An aspartate on a helix of the target gives a binder something definite to aim at: a fixed negative charge, with a leucine beside it and a tyrosine within reach of the same binder side chain. The target is the gamma-glutamylcyclotransferase AIG2-like domain-containing protein from Croceivirga radicis, and the binder is a nanobody, a single antibody domain that reaches out with three loops, CDR1, CDR2 and CDR3. The structures and binding effects described here are all computed estimates, and only experiments could confirm them.

Target sequence: MHLVFSYGTLQQTTIQLDLYGTTLEGITDQLKDYELLNNVVYGKYPAVRKALNQVVKGTVFNLTTQQLQITDQYEGEAYKRKMLQLNSGIKAWVYIEN
Starting nanobody: EVQLVESGGGLVQPGGSLRLSCAASGRASSIAIMAWFRQAPGQEREFVAGIRVKIGTTLYADSVRGRFTNSRDNSKNTLYLQMNSLRAEDTAVYYCAATDDPKVAPLYDPEEYAYWGQGTLVTVSS

Modelled complex:
């Protein structure tokens, strides 16, 4: 079981159904000391970058190992996973610019 | 530059089967999503099925679900559409489409696809 914090398209139920065949339950959380930049990946998708005293709102999902592997392929080579601590104290995988 | 070439179209009776192929060449290894669209005379181009190449999952239009099977041979960069239980309303030119963007959604929007084949005609008639 893997916790993943999403600030982007993975939060959409249509994407979840397309990727996993099911919707996911998620919990709102925040990533501290990062800022959200829109339309910076392929000119279409968001990324987060370090920015002291700023926060990024997102959703934490609990993924199976198979779902995590699918998510890595969906996010593609433009992103990489990093384990980060969220405002709630939860540690989760976050997809950041590669 | 990705080139897509469809084949396998033809005339078939209702209830029959056909298998379409779409061979990708050029920078085919960069393709993230491949899809089939179709267009009947006087109609807009309609999504049939799409596959996320690395994941392997396929989305089907409701009109073909259970009758058509989308599959891909990664070693040949070739997409197949097995069409069973064909009906007159399946008559159309079938197009293969592809994009390098793995995050495209929805898969059924033709404007999201950068590469298109020339089409292959399927006629279902008694």

Residues are counted straight along each chain, not by an antibody numbering scheme. The aspartate is the target's Asp18, its neighbours are Leu19 and Tyr74, and the binder residue that meets all three is Arg52 in CDR2. Nearby, the binder's Ile55 packs on the target's Ile70, Gln73 and Tyr74. CDR3 covers another part of the site, where the binder's Asp101 and Glu112 form salt bridges with the target's Lys44, and its Lys103 pairs with the target's Glu75. Each trial below changes the template, meaning the best design so far, and the template moves on only when a substitution is predicted to improve it.

Begin at the edge of CDR2. The binder's Thr57 makes only light contact with the target's Asp18 and Leu19. Could p.Thr57Met strengthen the binder's hold on the target?

No, it is predicted to weaken binding, and the template stays as it is. Met57 grazes the same two residues as before, so the contacts don't account for the drop. One possibility is that an oily side chain suits the neighbourhood of a charged aspartate less well than a small polar one.

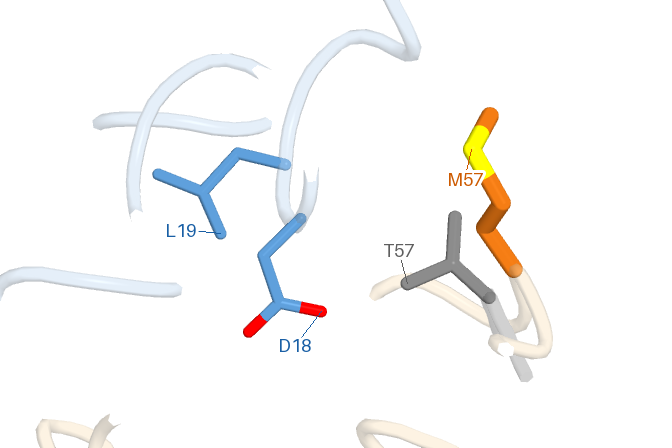
Close-up of p.Thr57Met, with the old side chain in gray, the new one in orange, and the target's Asp18 and Leu19 in blue. Dashes in these pictures mark polar contacts in a single prediction; some don't hold up in repeat predictions, and the text doesn't count them.

Now take Arg52 itself, which forms a salt bridge with the target's Asp18 and packs on Leu19 and Tyr74. Lysine is also positively charged. Real talk: is p.Arg52Lys bad news for binding?

Yes, predicted binding suffers badly, and the template is kept. The model no longer settles on a reliable placement, so there are no new contacts to read. Since lysine keeps the charge, charge alone seems not to be enough; arginine's broader head group, which can pair and pack at once, may be what counts.

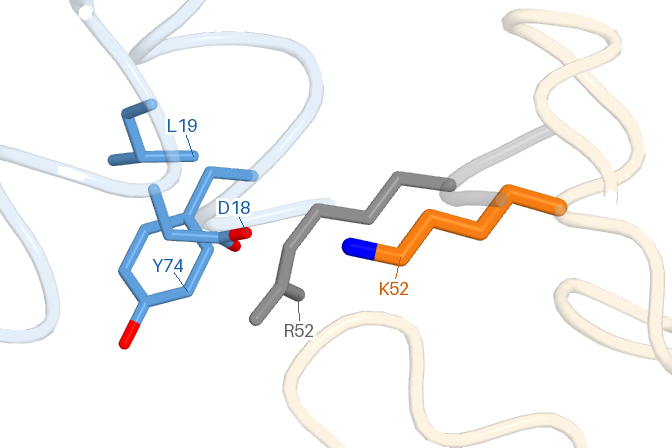
Close-up of p.Arg52Lys, with the target's Asp18, Leu19 and Tyr74.

In CDR3, the binder's Pro102 packs on the target's Tyr42. Would the p.Pro102Gln variant bind the target better or worse than the template?

Worse, by prediction, so proline stays. The Gln102 side chain does gain hydrogen bonds to the backbone of the target's Gln73 and Tyr74, but the packing on Tyr42 is gone. Elsewhere, Arg52 no longer packs on Leu19 and Tyr74, and Lys54 no longer packs on Gln73. The new polar contacts probably don't repay that lost packing.

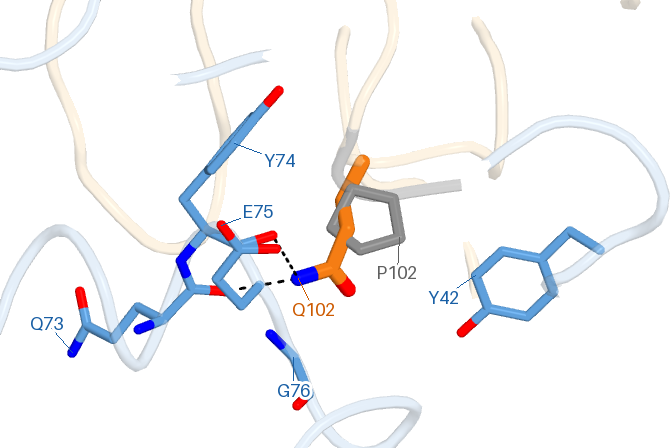
Close-up of p.Pro102Gln, with the target's Tyr42, Gln73, Tyr74, Glu75 and Gly76.

Back to Arg52, with its salt bridge to Asp18 and its packing on Leu19 and Tyr74. Glutamine is polar but uncharged. Does p.Arg52Gln improve, impair or maintain binding?

It is predicted to impair binding, and by a large margin; the template is unchanged. Again the model finds no dependable pose. Glutamine can't form a salt bridge with Asp18, and losing that charge pairing is a likely part of the cost.

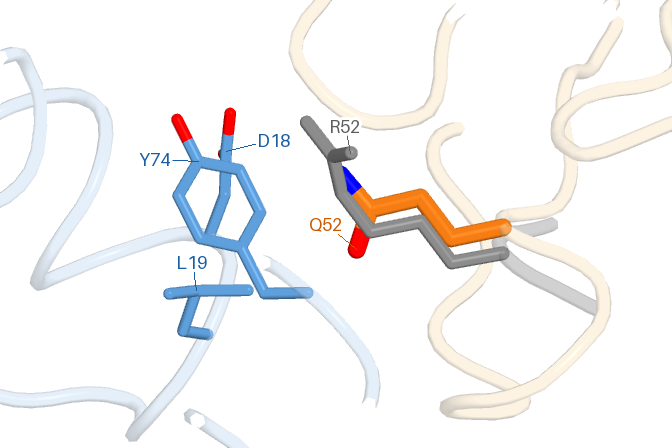
Close-up of p.Arg52Gln, with the target's Asp18, Leu19 and Tyr74.

The next residue, Pro106 in CDR3, has no steady contact with the target at all. Does p.Pro106Leu favour or disfavour binding?

It favours binding, according to the prediction, and Leu106 joins the template. Yet Leu106 has no steady target contact either, so the interface doesn't explain the gain. An effect within the binder, perhaps on how CDR3 is held, is possible but not shown.

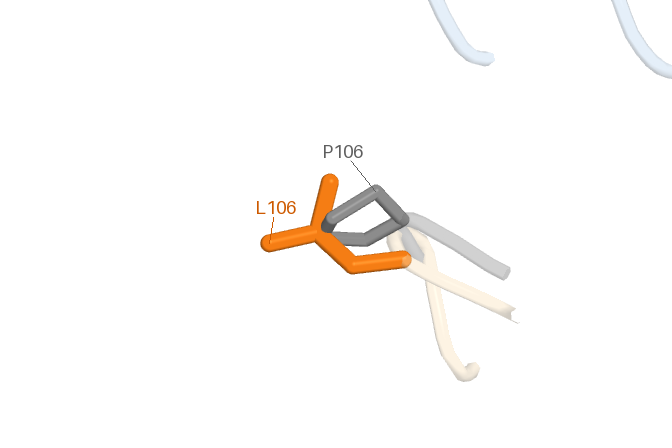
Close-up of p.Pro106Leu, where no target residue is close enough to be drawn.

With Leu106 in place, turn to the binder's Ile55 in CDR2, which packs on the target's Ile70, Gln73 and Tyr74. How would you characterise the effect of p.Ile55Asn on binding?

Unfavourable: predicted binding suffers severely, and Ile55 is retained. The variant has no trustworthy pose, so its contacts can't be listed. Asparagine is smaller and polar, and it likely makes a poor substitute for a greasy side chain resting against Ile70 and Tyr74.

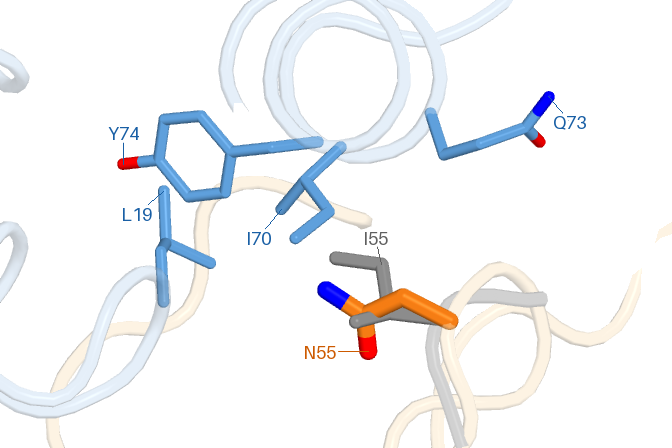
Close-up of p.Ile55Asn, laid onto the earlier design's pose, with the target's Leu19, Ile70, Gln73 and Tyr74.

Pro102 still packs on the target's Tyr42, and leucine would keep the position greasy while adding bulk. Could p.Pro102Leu make the binder hold on more tightly?

No, binding is predicted to drop, and strongly, so the template keeps Pro102. No reliable placement emerges. A greasy character is evidently not sufficient here, and leucine's greater bulk may be poorly tolerated.

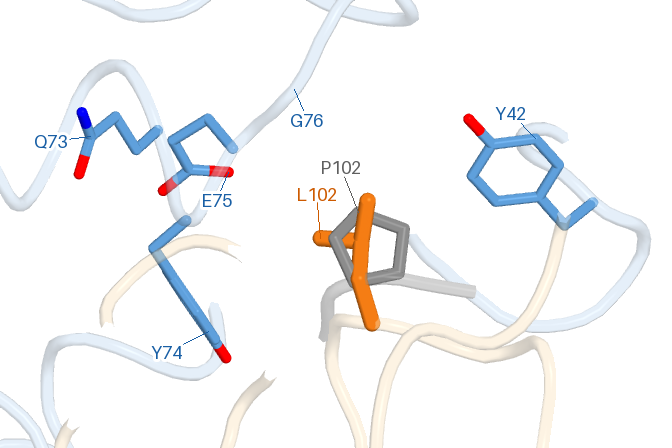
Close-up of p.Pro102Leu, with the target's Tyr42, Gln73, Tyr74, Glu75 and Gly76.

The binder's Lys103 is among the busiest residues in CDR3. It forms a salt bridge with the target's Glu75, its backbone hydrogen-bonds to Tyr45, and it packs on Tyr45, Tyr74, Glu75 and Tyr79. Is p.Lys103Tyr bad news for binding?

No, it's neutral news: predicted binding stays about level, and the template keeps its lysine. Tyr103 packs on the same four target residues and adds Tyr42 and Ala78, while its side chain hydrogen-bonds to the backbone of Glu75. The salt bridge and the backbone bond to Tyr45 disappear. Thr57 gains a hydrogen bond to the backbone of Asp18, but Lys54 and Ile55 stop packing on Gln73. Wider aromatic contact may roughly offset the lost charge pairing.

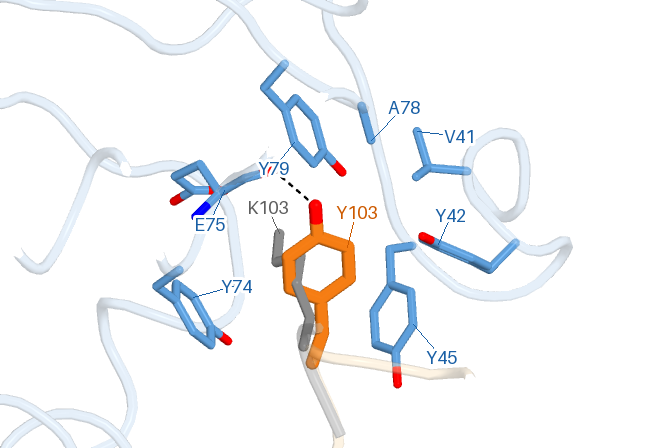
Close-up of p.Lys103Tyr, with the target's Val41, Tyr42, Tyr45, Tyr74, Glu75, Ala78 and Tyr79.

Ala28 lies in CDR1 and has no steady contact with the target. Would the p.Ala28Thr variant bind better or worse than the template?

Neither; the two are predicted to bind about equally, and Ala28 stays. Thr28 makes no steady contact either, which fits a small change made away from the interface.

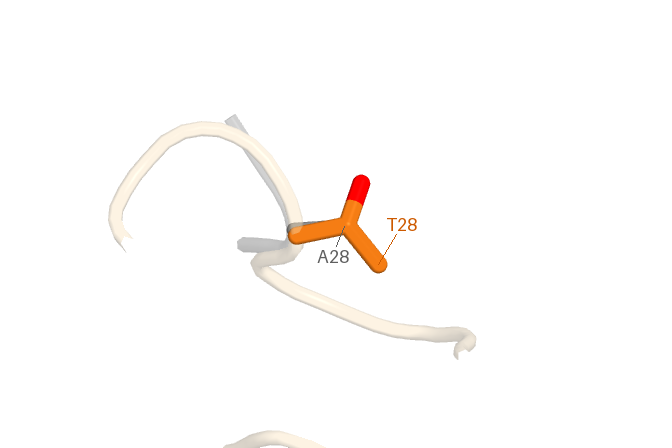
Close-up of p.Ala28Thr, where no target residue is close enough to be drawn.

Arg52 now packs on the target's Asp18 as well as Leu19 and Tyr74, and still forms its salt bridge with Asp18. Phenylalanine offers an aromatic ring in place of the charge. Would you expect p.Arg52Phe to improve, impair or maintain binding?

It is expected to impair binding, again by a large margin, and the template holds. The model gives no dependable pose. An uncharged ring could in principle suit Tyr74, but it leaves Asp18 without a partner, which probably costs more.

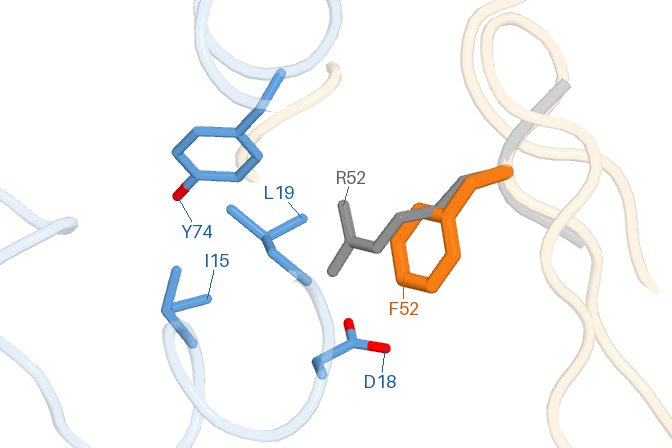
Close-up of p.Arg52Phe, laid onto the earlier design's pose, with the target's Ile15, Asp18, Leu19 and Tyr74.

Lysine has already been tried at this position, but before Leu106 entered the template. Arg52 now has the contacts just described: the salt bridge with Asp18, and packing on Asp18, Leu19 and Tyr74. In this newer setting, does p.Arg52Lys favour or disfavour binding?

It strongly disfavours binding in the prediction, and Arg52 remains. As before, no clear pose appears, so Leu106 doesn't rescue the substitution. The earlier inference stands: a positive charge without arginine's broad head group seems inadequate.

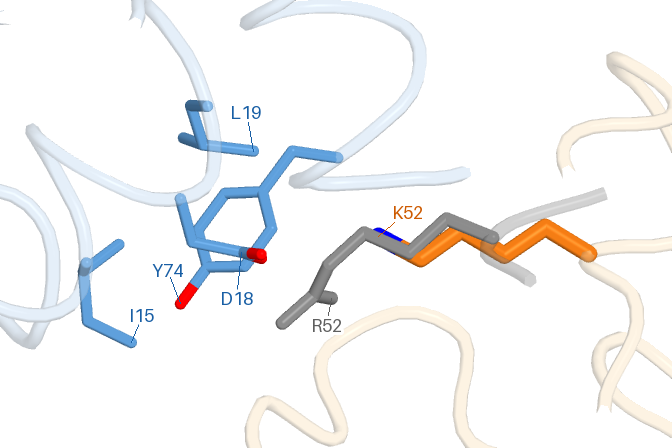
Close-up of p.Arg52Lys in this trial, with the target's Ile15, Asp18, Leu19 and Tyr74.

Pro102 and its packing on the target's Tyr42 come up once more, this time against a branched greasy side chain. What effect does p.Pro102Ile have on binding?

Unfavourable: predicted binding falls sharply, and proline is kept. Ile102 leaves Tyr42 and only brushes Gln73 and Tyr74. Two hydrogen bonds appear elsewhere, from Thr57 to the backbone of Asp18 and from the backbone of Lys103 to Tyr74, while Lys54 loses its packing on Gln73. The lost contact with Tyr42 probably contributes, though it may not explain the full size of the drop.

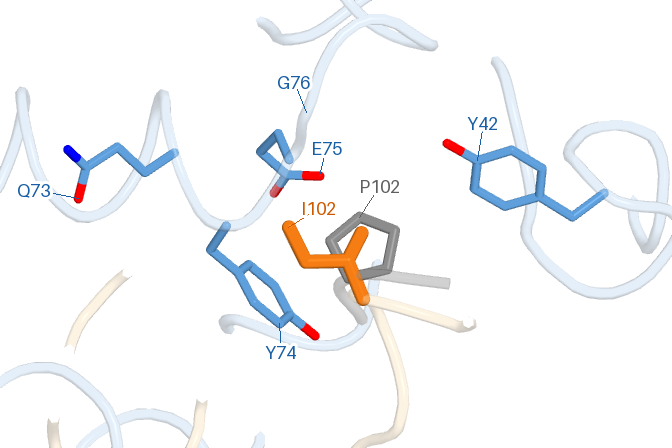
Close-up of p.Pro102Ile, with the target's Tyr42, Gln73, Tyr74, Glu75 and Gly76.

Arg52 keeps its salt bridge with Asp18 and its packing on Asp18, Leu19 and Tyr74. Tyrosine combines an aromatic ring with a polar hydroxyl. Could p.Arg52Tyr tighten the binder's grip?

No, the prediction is for much weaker binding, so the template doesn't change. No reliable pose is found. A hydroxyl is polar but carries no positive charge, so it's probably a weak answer to Asp18.

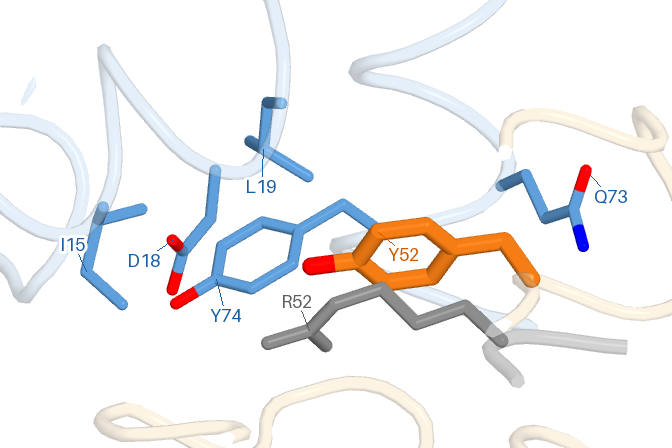
Close-up of p.Arg52Tyr, with the target's Ile15, Asp18, Leu19, Gln73 and Tyr74.

Ala105 in CDR3 only grazes the target's Ile15. Valine is a little larger and still greasy. Is p.Ala105Val bad news for binding?

No, good news: predicted binding rises, and Val105 joins Leu106 in the template. Val105 packs on the target's Thr9, Gln12, Thr14 and Ile15, and the backbone of Lys103 gains a hydrogen bond to Tyr74. The extra greasy surface likely fills space that alanine leaves unused.

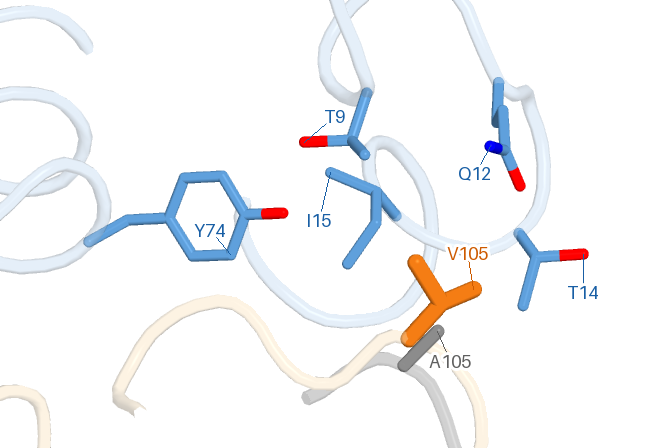
Close-up of p.Ala105Val, with the target's Thr9, Gln12, Thr14, Ile15 and Tyr74.

At the start of this stretch of CDR3, the binder's Asp100 touches the target's Tyr42 only faintly. Does the p.Asp100Met variant bind better or worse than the template?

Neither; predicted binding is about the same, and Asp100 stays. Met100 touches Tyr42 just as faintly. With so little contact before or after, the side chain here probably has little influence.

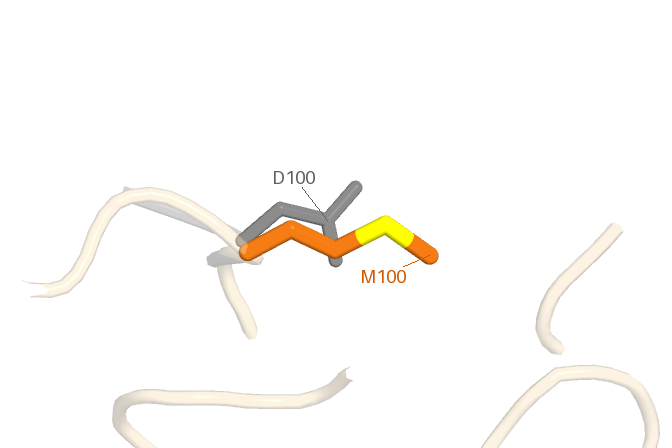
Close-up of p.Asp100Met, where no target residue is close enough to be drawn.

Val105 now packs on the target's Thr9, Gln12, Thr14 and Ile15. Proline is also greasy and similar in size. Does p.Val105Pro improve, impair or maintain binding?

It is predicted to impair binding, and severely, so valine stays. Pro105 makes only slight contact with Ile15 and Tyr45, and the packing on Thr9, Gln12 and Thr14 is lost. That loss of greasy contact is the likeliest reason.

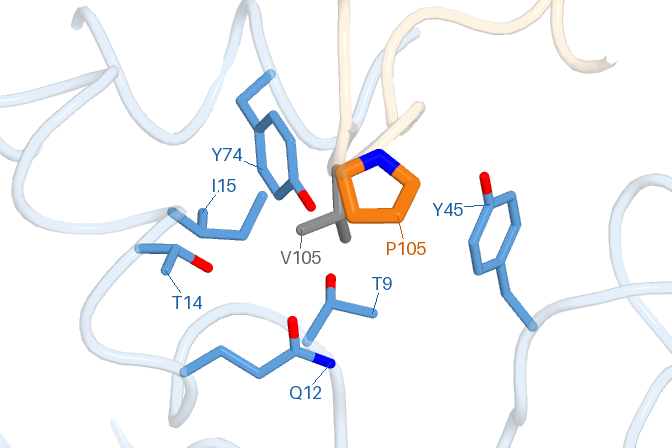
Close-up of p.Val105Pro, with the target's Thr9, Gln12, Thr14, Ile15, Tyr45 and Tyr74.

Next door, Val104 contributes a hydrogen bond from its backbone to the target's Tyr45. Alanine has a backbone too. Does p.Val104Ala favour or disfavour binding?

It disfavours binding, with a large predicted loss, and Val104 is retained. Ala104 keeps the backbone bond to Tyr45, and Thr57 gains one to the backbone of Asp18. But the backbone of Lys103 loses its bond to Tyr74, and Val105 stops packing on Gln12 and Thr14. The smaller side chain may unsettle its neighbours, although the contacts alone don't prove it.

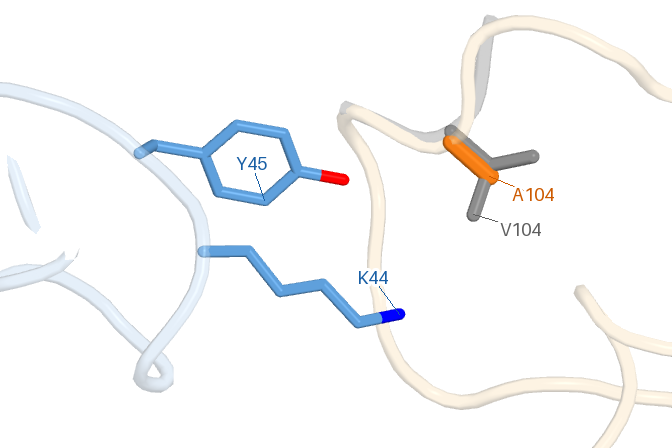
Close-up of p.Val104Ala, with the target's Lys44 and Tyr45.

Val105 still packs on Thr9, Gln12, Thr14 and Ile15. Isoleucine is slightly larger and just as greasy. What does p.Val105Ile do to binding?

Unfavourable: predicted binding is worse, and the template keeps Val105. Ile105 packs on Thr9, Thr14 and Ile15 but no longer on Gln12. The added bulk may exceed what this spot accommodates.

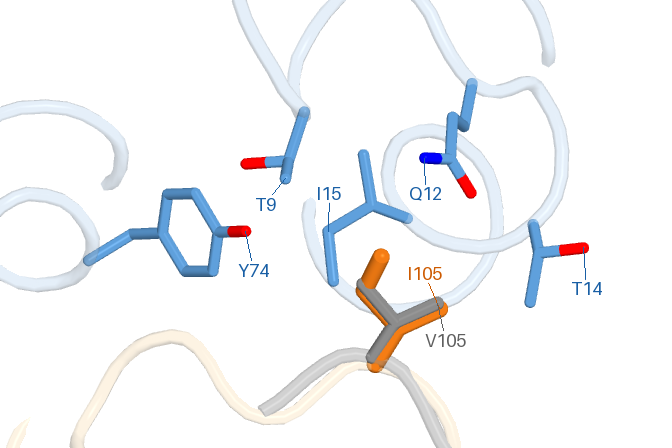
Close-up of p.Val105Ile, with the target's Thr9, Gln12, Thr14, Ile15 and Tyr74.

The best design overall is therefore the template carrying p.Pro106Leu + p.Ala105Val. It is predicted to bind far better than the starting nanobody, and its modelled interface is held with moderate confidence.

Final nanobody: EVQLVESGGGLVQPGGSLRLSCAASGRASSIAIMAWFRQAPGQEREFVAGIRVKIGTTLYADSVRGRFTNSRDNSKNTLYLQMNSLRAEDTAVYYCAATDDPKVVLLYDPEEYAYWGQGTLVTVSS

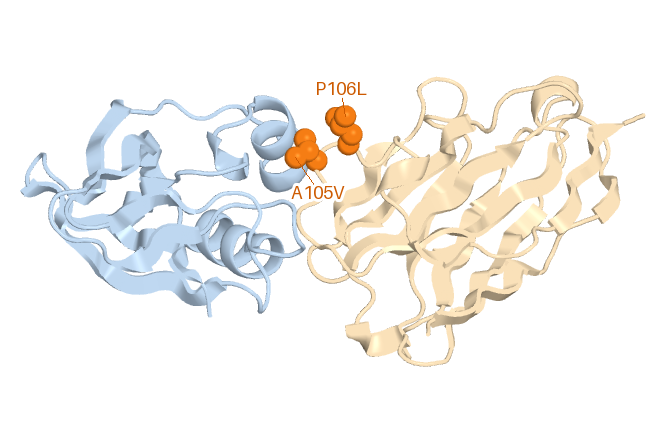
The whole final complex, with the target in pale blue, the binder in pale orange, and the side chains that differ from the start shown as orange spheres.

What does this target want from a binder? Above all, the predictions favor an arginine at binder position 52, facing the target's Asp18, Leu19 and Tyr74. Lysine, glutamine, phenylalanine and tyrosine all fall far short there, so neither a charge, a polar group nor a ring appears to be enough alone. Beside it, position 55 favors a greasy side chain against Ile70, Gln73 and Tyr74; polar asparagine, the only alternative tried, is best avoided.

In CDR3, position 102 favors proline against Tyr42. Glutamine, leucine and isoleucine all lose ground, so neither new hydrogen bonds nor extra greasy bulk makes up for it. Position 103 is more forgiving: lysine, paired with Glu75, and tyrosine, spread across the surrounding surface, are predicted to do about equally well. Position 105 favors a greasy side chain of just the right size near Thr9, Gln12, Thr14 and Ile15. Valine is preferred to smaller alanine and larger isoleucine, and proline is a poor choice despite being greasy. Valine also looks worth keeping at position 104, where alanine is costly even though the backbone bond to Tyr45 survives.

Some lessons carry more doubt. Leucine at position 106 is favored over proline without touching the target, for reasons the contacts don't reveal. Threonine at position 57 is preferred to methionine, also without a clear explanation. Positions 28 and 100 tolerate the one substitution tried at each, which says little about others. The salt bridges from the binder's Asp101 and Glu112 to the target's Lys44 look sensible to preserve, but neither residue was varied, so their importance remains untested.